# Designing a minibinder against a response regulator

The target is a response regulator from Gammaproteobacteria.

Target sequence: MSKLLFIDDDAFILRAYQRMLRGTAYQGFYLQQPEQLWQQAYLDSVQIALVDQQMPRISGTELLLQLQHDYPAIQRVLISGDLQLALSQQATVLTLHASLTKPCSKVALLDCLQRLSGGLIANT

Starting binder sequence: NRDMDELKEVMRELTELMEEIFDMSDDDLIDELAMLKSSIKDEYRDIKEMFEDGDPDARRNARIVLRAARELLEIFEEFLEELRAQ

Predicted complex (target, then binder):
């Protein structure tokens, strides 16, 4: 069962992701307060992190750069309403495994997750 | 700015309607509406920074985003009426 982490300061978005995953084989963790990320016990088991770009105090690309450094095995997905701008402003050393444009449909989310999970299966 | 004040009010109204709508149905449209509202919120945050930075396009962008937010508000209100009629 693939374990996912969604990080977004908007509680409605986190609830929408939870609803989109109903009936799937994915287990979702939902974090509204990105500053609490490093205290989460589940972080060692997460396989894919999906992080919103526009959050107070820390951008998604900044948080994903920290994850790349400290948890490099976690696959990194950026979610943004303006991916071109977000990607143009990110640190050159940050690599993303995928990106999604808001508004993000259920189909787009699940297709992204299947592609990333297929890569994991192929590597084992 | 007058458009920013109105946009802030529309965003509050959208939040209130979203809180009501989320528990009323399993319809995927609810999730799509939440994503659209989030996009408008991101634009609102961008415009706030533009005003702080003295960006000359801030007023124009506020007017454009306010129009989009009002259109979304109409959609929320129509959907809520449909849910209440069920």
């Amino acid at each position: 069962m693939s374990k996912l982490l969604f990080i977004d300061d908007d509680a409605f978005i986190l609830r929408a992701y939870q609803r989109m995953l109903r009936g799937t084989a994915y287990q979702g963790f939902y974090l509204q307060q990105p500053e609490q990320l490093w205290q989460q016990a589940y972080l060692d088991s997460v396989q894919i992190a999906l992080v919103d770009q526009q959050m107070p105090r820390i951008s998604g690309t900044e948080l994903l750069l920290q994850l790349q450094h400290d948890y490099p095995a976690i696959q990194r997905v950026l979610i943004s309403g303006d991916l071109q701008l977000a990607l143009s402003q990110q640190a050159t050393v940050l690599t993303l495994h995928a990106s999604l444009t808001k508004p993000c449909s259920k189909v787009a989310l699940l297709d992204c997750l299947q592609r990333l999970s297929g890569g994991l299966i192929a590597n084992t | 700015n007058r458009d920013m004040d109105e946009l802030k009010e529309v965003m509050r109204e959208l939040t209130e309607l979203m809180e009501e709508i989320f528990d009323m149905s399993d319809d995927d449209l609810i999730d799509e509406l939440a994503m659209l509202k989030s996009s408008i919120k991101d634009e609102y945050r961008d415009i706030k920074e533009m005003f702080e930075d003295g960006d000359p396009d801030a007023r124009r962008n506020a007017r454009i985003v306010l129009r989009a937010a009002r259109e979304l508000l109409e959609i929320f209100e129509e959907f809520l009426e449909e849910l209440r009629a069920q």

All structures and changes in binding are computational predictions, unconfirmed by measurement.

## M18F and D27F

Introduced into the starting binder, our baseline, M18F and D27F are predicted to impair binding severely. On the binder's first helix, Phe18 rests against target Phe12, as methionine did. In the following loop, however, Phe27 loses the backbone hydrogen bond that Asp27 shared with target Arg19, and binder Ser25 loses its own. A disturbed loop may be responsible.

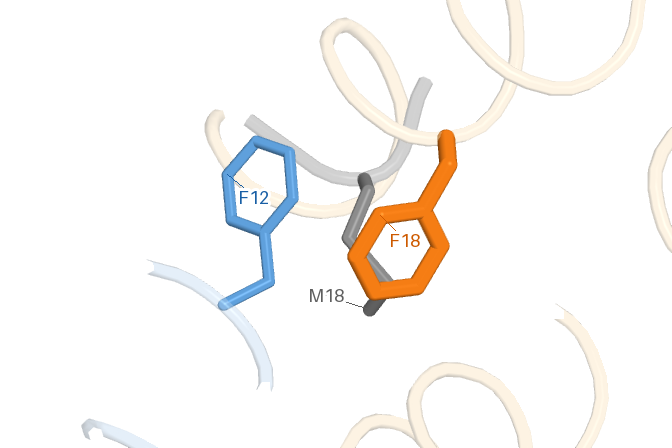
M18F beside target Phe12, with the old side chain gray, the new one orange and target residues blue, as in all close-ups. Only one of the repeated predictions is pictured each time, with dashes for its possible hydrogen bonds; only those that persist from model to model count as bonds in the text.

## D26L and D42H

Bearing D26L and D42H, the binder is expected to bind far less strongly than the baseline. Loop residue Asp26 formed a salt bridge with target Arg19, and Asp42, on the second helix, formed one with target Lys102. Both negative charges are removed, a plausible cause, although the variant cannot be placed reliably on the target.

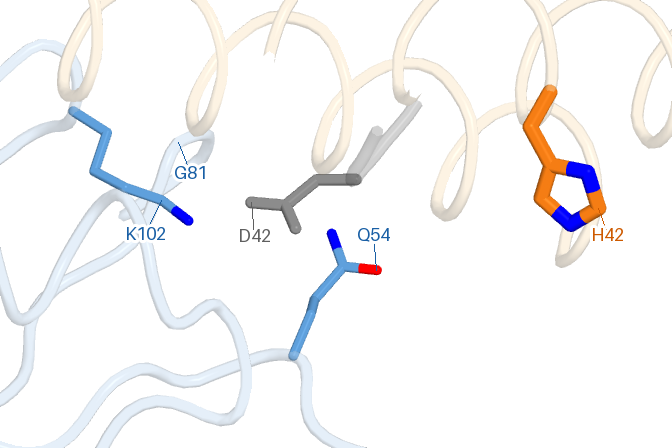
D42H near target Gln54, Gly81 and Lys102, with the variant laid onto the earlier design's pose.

## F22L and D26N

With F22L and D26N, predicted binding suffers greatly. Phe22, on the binder's first helix, lay across target Phe12, Arg15, Ala16 and Arg19, whereas the smaller leucine reaches only Phe12. Asn26 resembles aspartate in shape but lacks its charge, and merely grazes target Arg19. Either loss could matter.

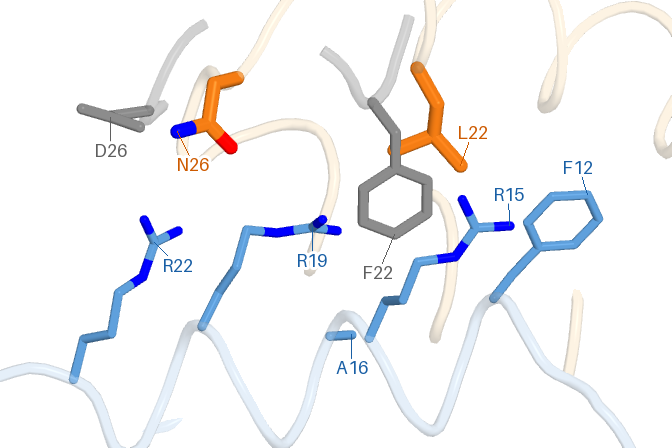
F22L and D26N with target Phe12, Arg15, Ala16, Arg19 and Arg22.

## F22K and M35W

For F22K and M35W, the computed verdict is a large loss. Lysine puts a positive charge where the binder's ring met target Arg15 and Arg19. Tryptophan adds bulk on the second helix, where Met35 fitted against target Ile13, Tyr17 and Pro103. Repulsion and crowding are both possible, but no dependable bound structure emerges to tell us.

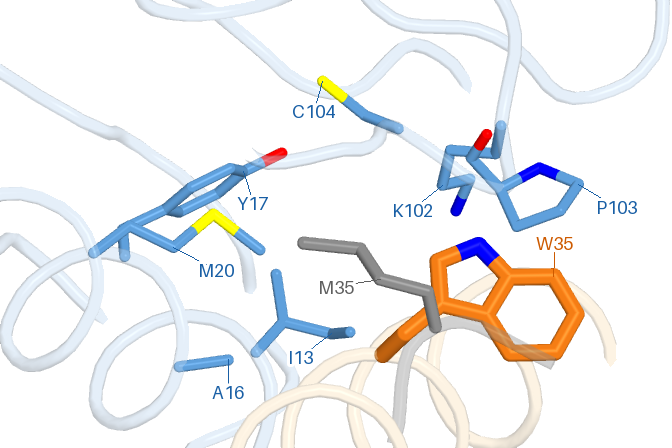
M35W near target Ile13, Tyr17 and Pro103, with the variant laid onto the earlier design's pose.

## S25K and D31E

The modelled interface with S25K and D31E is likely worse than the baseline's. Lys25 keeps the loop's backbone hydrogen bond to target Arg19. On the second helix, Glu31 still touches target Ala16 and Arg19 and now reaches Met20, but the salt bridge with Arg19 is gone. Binder Asp27 also loses its hydrogen bond to that arginine. Conserving a charge need not conserve its geometry.

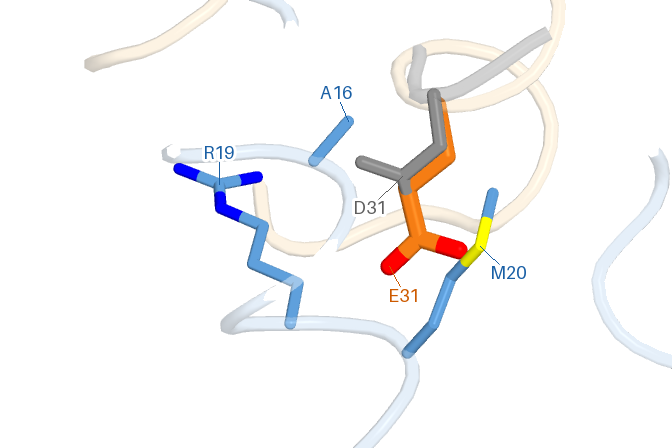
D31E with target Ala16, Arg19 and Met20.

## D23E and S38T

According to the model, D23E and S38T likely diminish binding. Loop residue Asp23 paired with target Arg15, while the longer glutamate finds no lasting partner. On the second helix, Thr38 stays against target Ile13 but hydrogen-bonds to target Asp10, where serine bonded to Lys102. Both positions seem sensitive to even an extra carbon.

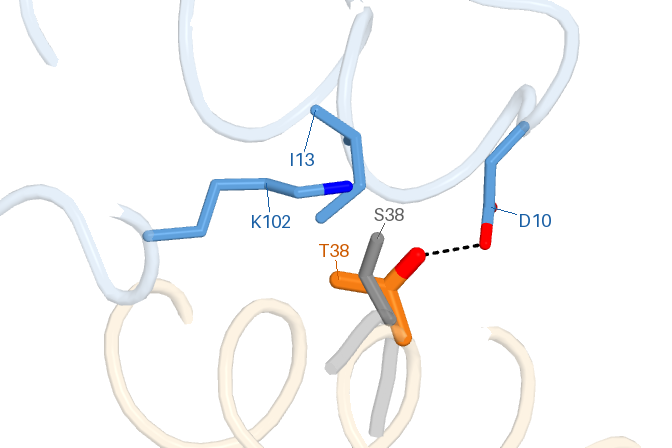
S38T with target Asp10, Ile13 and Lys102.

## A34I and S38I

Introduced together, A34I and S38I sharply impair predicted binding. On the binder's second helix, Ile34 makes firmer contact with target Phe12 than alanine did. Ile38 still meets target Ile13 but has no hydroxyl to offer Lys102. Binder Phe22 and Asp31 also lose contact with target Ala16, suggesting that the added bulk shifts the helices.

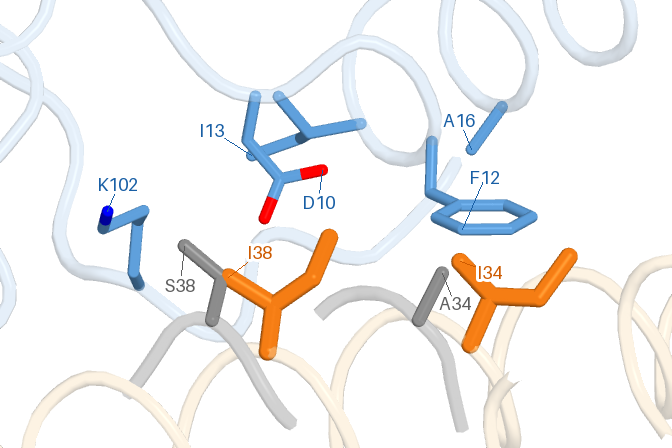
A34I and S38I with target Asp10, Phe12, Ile13, Ala16 and Lys102.

## D23L and R45Y

Bearing D23L and R45Y, the binder is predicted to bind less strongly. Leu23 cannot keep the salt bridge with target Arg15. Arg45, on the second helix, paired with target Asp9, hydrogen-bonded to the backbone of Gln54 and leaned on Pro56. Tyrosine only brushes Gln54, so this acidic edge probably suits a long, positive side chain better.

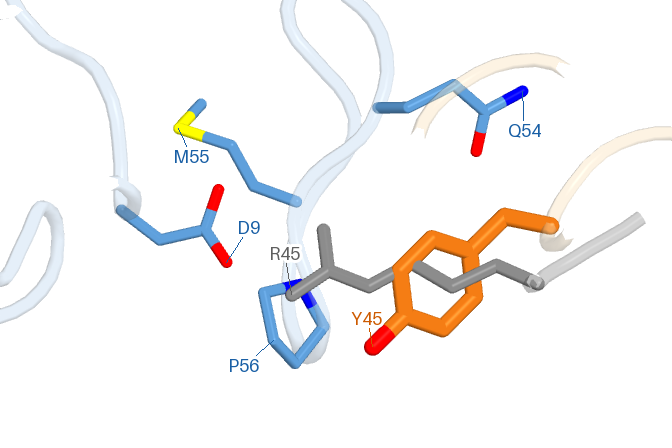
R45Y with target Asp9, Gln54, Met55 and Pro56.

## F22L and D42S

With F22L and D42S, computed binding suffers badly. Leu22 touches target Phe12 and Arg15 but falls short of Ala16 and Arg19. Ser42 removes a like-charge approach to target Asp52, yet also gives up the salt bridge to Lys102 and the packing against Gln54. Any relief from repulsion appears outweighed by the combined losses.

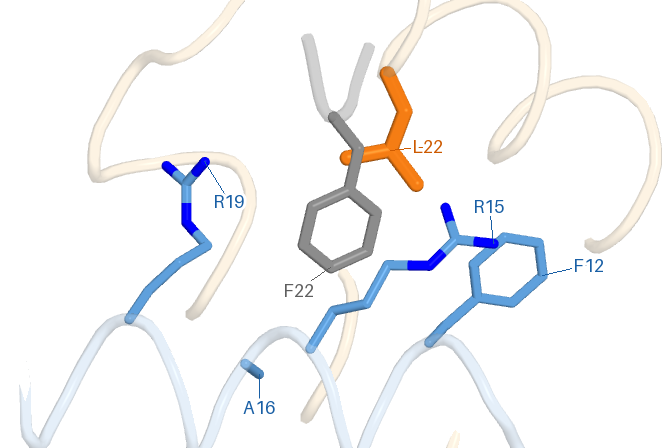
F22L with target Phe12, Arg15, Ala16 and Arg19.

## E19Y and D26Y

The predicted verdict on E19Y and D26Y is a heavy loss. Binder Glu19, on the first helix, lay against target Phe12, and Asp26 paired with target Arg19. Replacing both acids with bulky rings may suit this arginine-rich surface poorly, but the variant's placement is too uncertain to read new contacts.

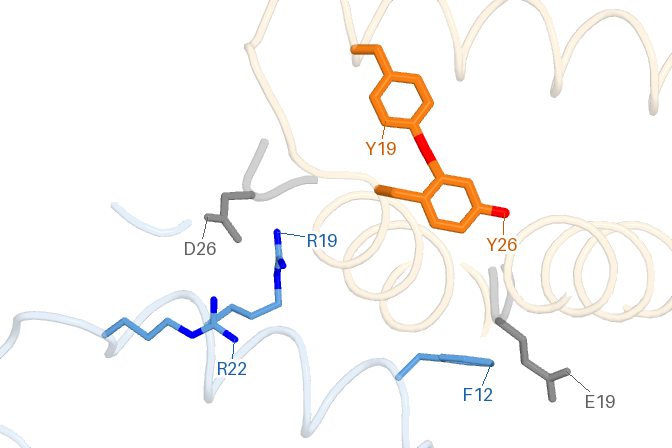
E19Y and D26Y near target Phe12, Arg19 and Arg22, with the variant laid onto the earlier design's pose.

## D31N and M35Y

With D31N and M35Y, the modelled interface is likely about equal to the baseline's. Asn31 gives up the salt bridge with target Arg19 but hydrogen-bonds to the backbone of target Cys104, while binder Asp27 takes over the bridge. Tyr35 leaves target Ile13 and Tyr17 for Gly81 and Lys102, keeping Pro103. Gains and losses seem to cancel, and the starting design remains the baseline.

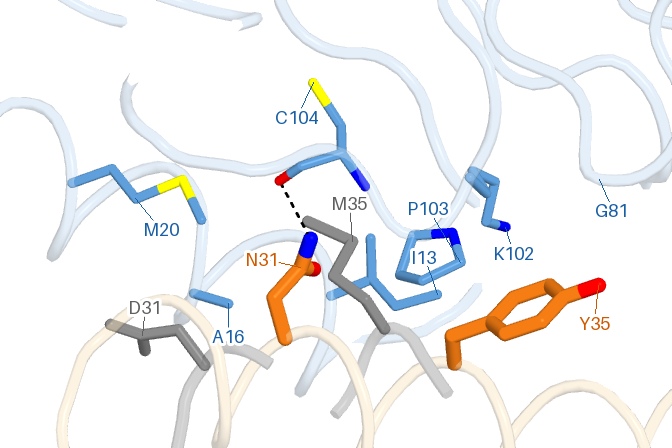
D31N and M35Y with target Ile13, Ala16, Met20, Gly81, Lys102, Pro103 and Cys104.

## M35N and E43H

The model indicates that M35N and E43H likely enhance binding. Asn35 loses methionine's contact with target Tyr17 but keeps Ile13 and Pro103, and adds a hydrogen bond to the backbone of Cys104. An amide is well suited to exposed backbone. Further along the second helix, Glu43 had no stable partner, and histidine lightly touches target Gly81 and Asp82. Removing a negative charge near Asp82 may also help, so neither substitution gets sole credit. This variant becomes the baseline.

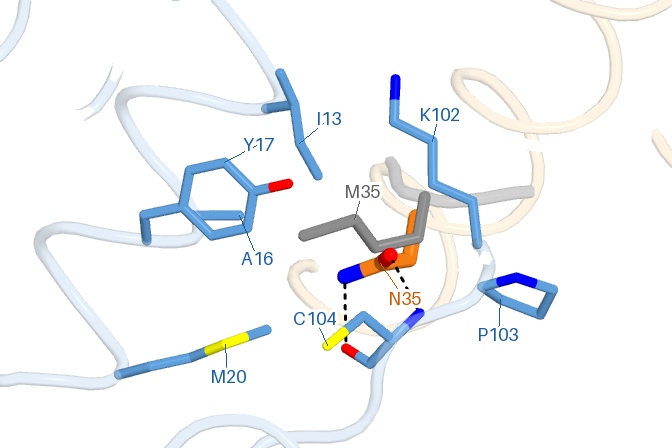
M35N with target Ile13, Tyr17, Lys102, Pro103 and Cys104.

## A34V and S39A

Introduced into the new baseline, A34V and S39A have essentially no predicted effect on binding. Val34 fits against target Phe12, Ile13 and Ala16, which alanine scarcely reached. Ala39, also on the second helix, touches target Lys102 as serine did. Binder Asp26 and Asp27 lose polar contacts with target Arg19, perhaps offsetting the added packing. Neither substitution is kept.

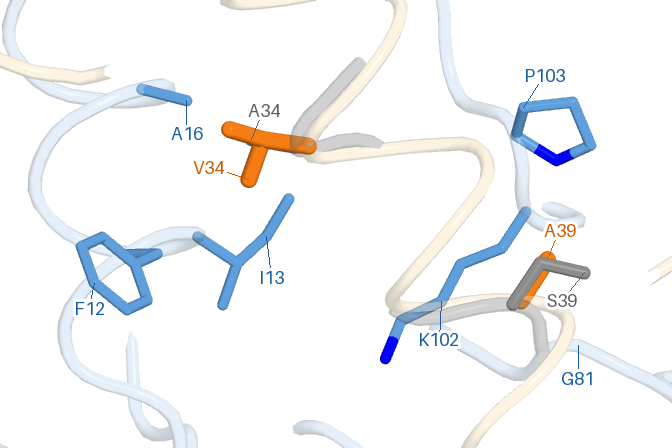
A34V and S39A with target Phe12, Ile13, Ala16 and Lys102.

## F22K and D26P

Bearing F22K and D26P, the binder is expected to bind far more weakly. In this baseline, Phe22 lies against target Phe12 and Arg15, and Asp26 pairs with target Arg19 and Arg22. Lysine brings like charge toward these arginines, and proline removes an acid while constraining the loop. These explanations are tentative, as no trustworthy complex is obtained.

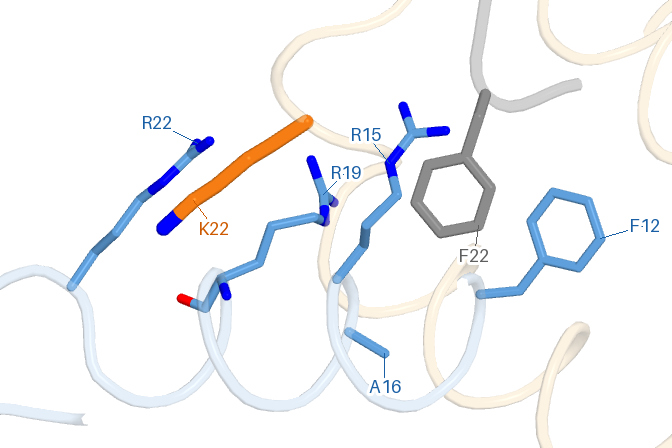
F22K near target Phe12, Arg15, Arg19 and Arg22, with the variant laid onto the earlier design's pose.

## R2A and S39A

With R2A and S39A, predicted binding suffers. Position 2, at the start of the binder's first helix, has no persistent target contact before or after, and Ala39 still touches target Lys102. Binder Asp26 and Asp27 lose backbone hydrogen bonds to target Arg19, but the contacts at the substituted sites do not explain the decline.

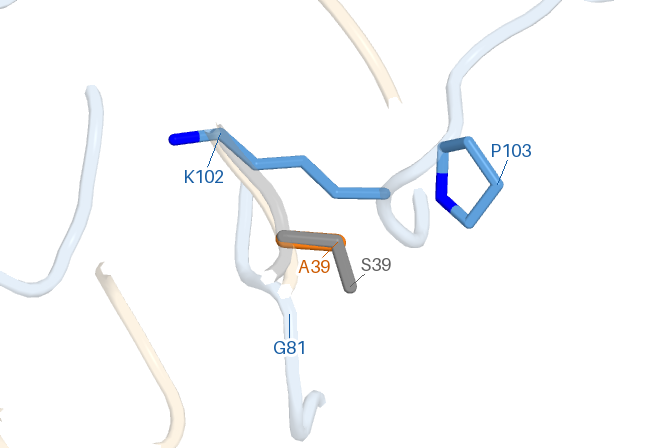
S39A with target Gly81, Lys102 and Pro103.

## D31T and D46N

For D31T and D46N, the computed verdict is a gain. Thr31 stays against target Ala16 and Arg19 without aspartate's salt bridge. Asp46, on the second helix, hydrogen-bonded to target Gln54 but sat close to the like-charged Asp82, whereas neutral Asn46 rests against target Leu85. Binder Phe22 regains target Arg19, and Asp23 again pairs with target Arg15. Reduced repulsion and a better seated first helix may both contribute. Both substitutions are kept.

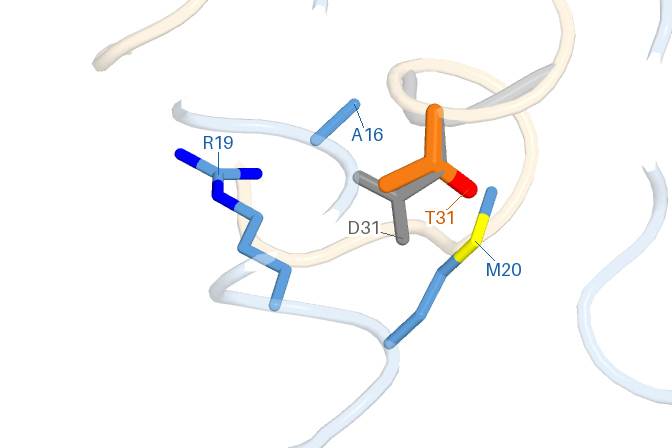
D31T with target Ala16, Arg19 and Met20.

## The resulting design

The best design carries D31T, M35N, E43H and D46N. It is predicted to bind far better than the starting binder, with a confidently modelled interface.

Final binder sequence: NRDMDELKEVMRELTELMEEIFDMSDDDLITELANLKSSIKDHYRNIKEMFEDGDPDARRNARIVLRAARELLEIFEEFLEELRAQ

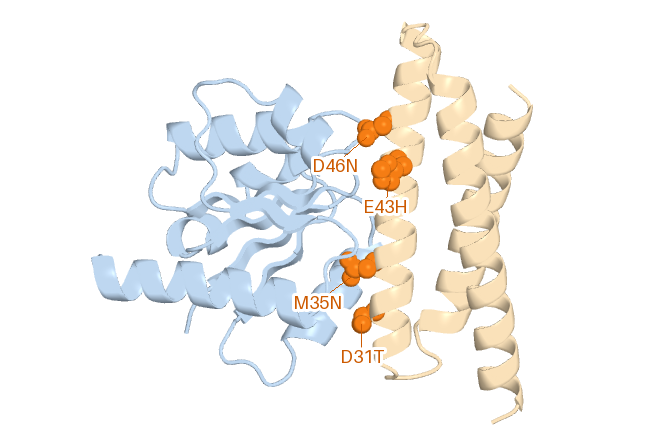
The final complex, with the target pale blue, the binder pale orange and side chains that differ from the start as orange spheres.

## What this target asks of a binder

Substitutions always come in pairs here, so preferences at single positions are inferences.

Against the target helix bearing Phe12, Arg15 and Arg19, the predictions favor an aromatic ring at binder position 22, supported by Met18 and Glu19 and followed by an acidic loop. Asp23 pairs with target Arg15, and Asp26 with target Arg19 or Arg22. Every variant replacing Phe22, Asp23 or Asp26 fares worse.

Along the binder's second helix, they favor compact polar residues: Thr31 against target Ala16 and Arg19, Asn35 bonding to the backbone of target Cys104, and Ser38 bonding to target Lys102. Asp42 also pairs with that lysine, while binder Lys37, Lys41 and Arg45 complement target Asp9 and Asp10. Near target Asp82 and Leu85, His43 and Asn46 are preferred to the original acids.

The predictions argue against leucine or lysine at binder position 22, tryptophan at 35, enlarging Ser38, and removing the charge of Asp42 or Arg45. Extra hydrophobic bulk at position 34 brings no predicted gain in the pairs tried.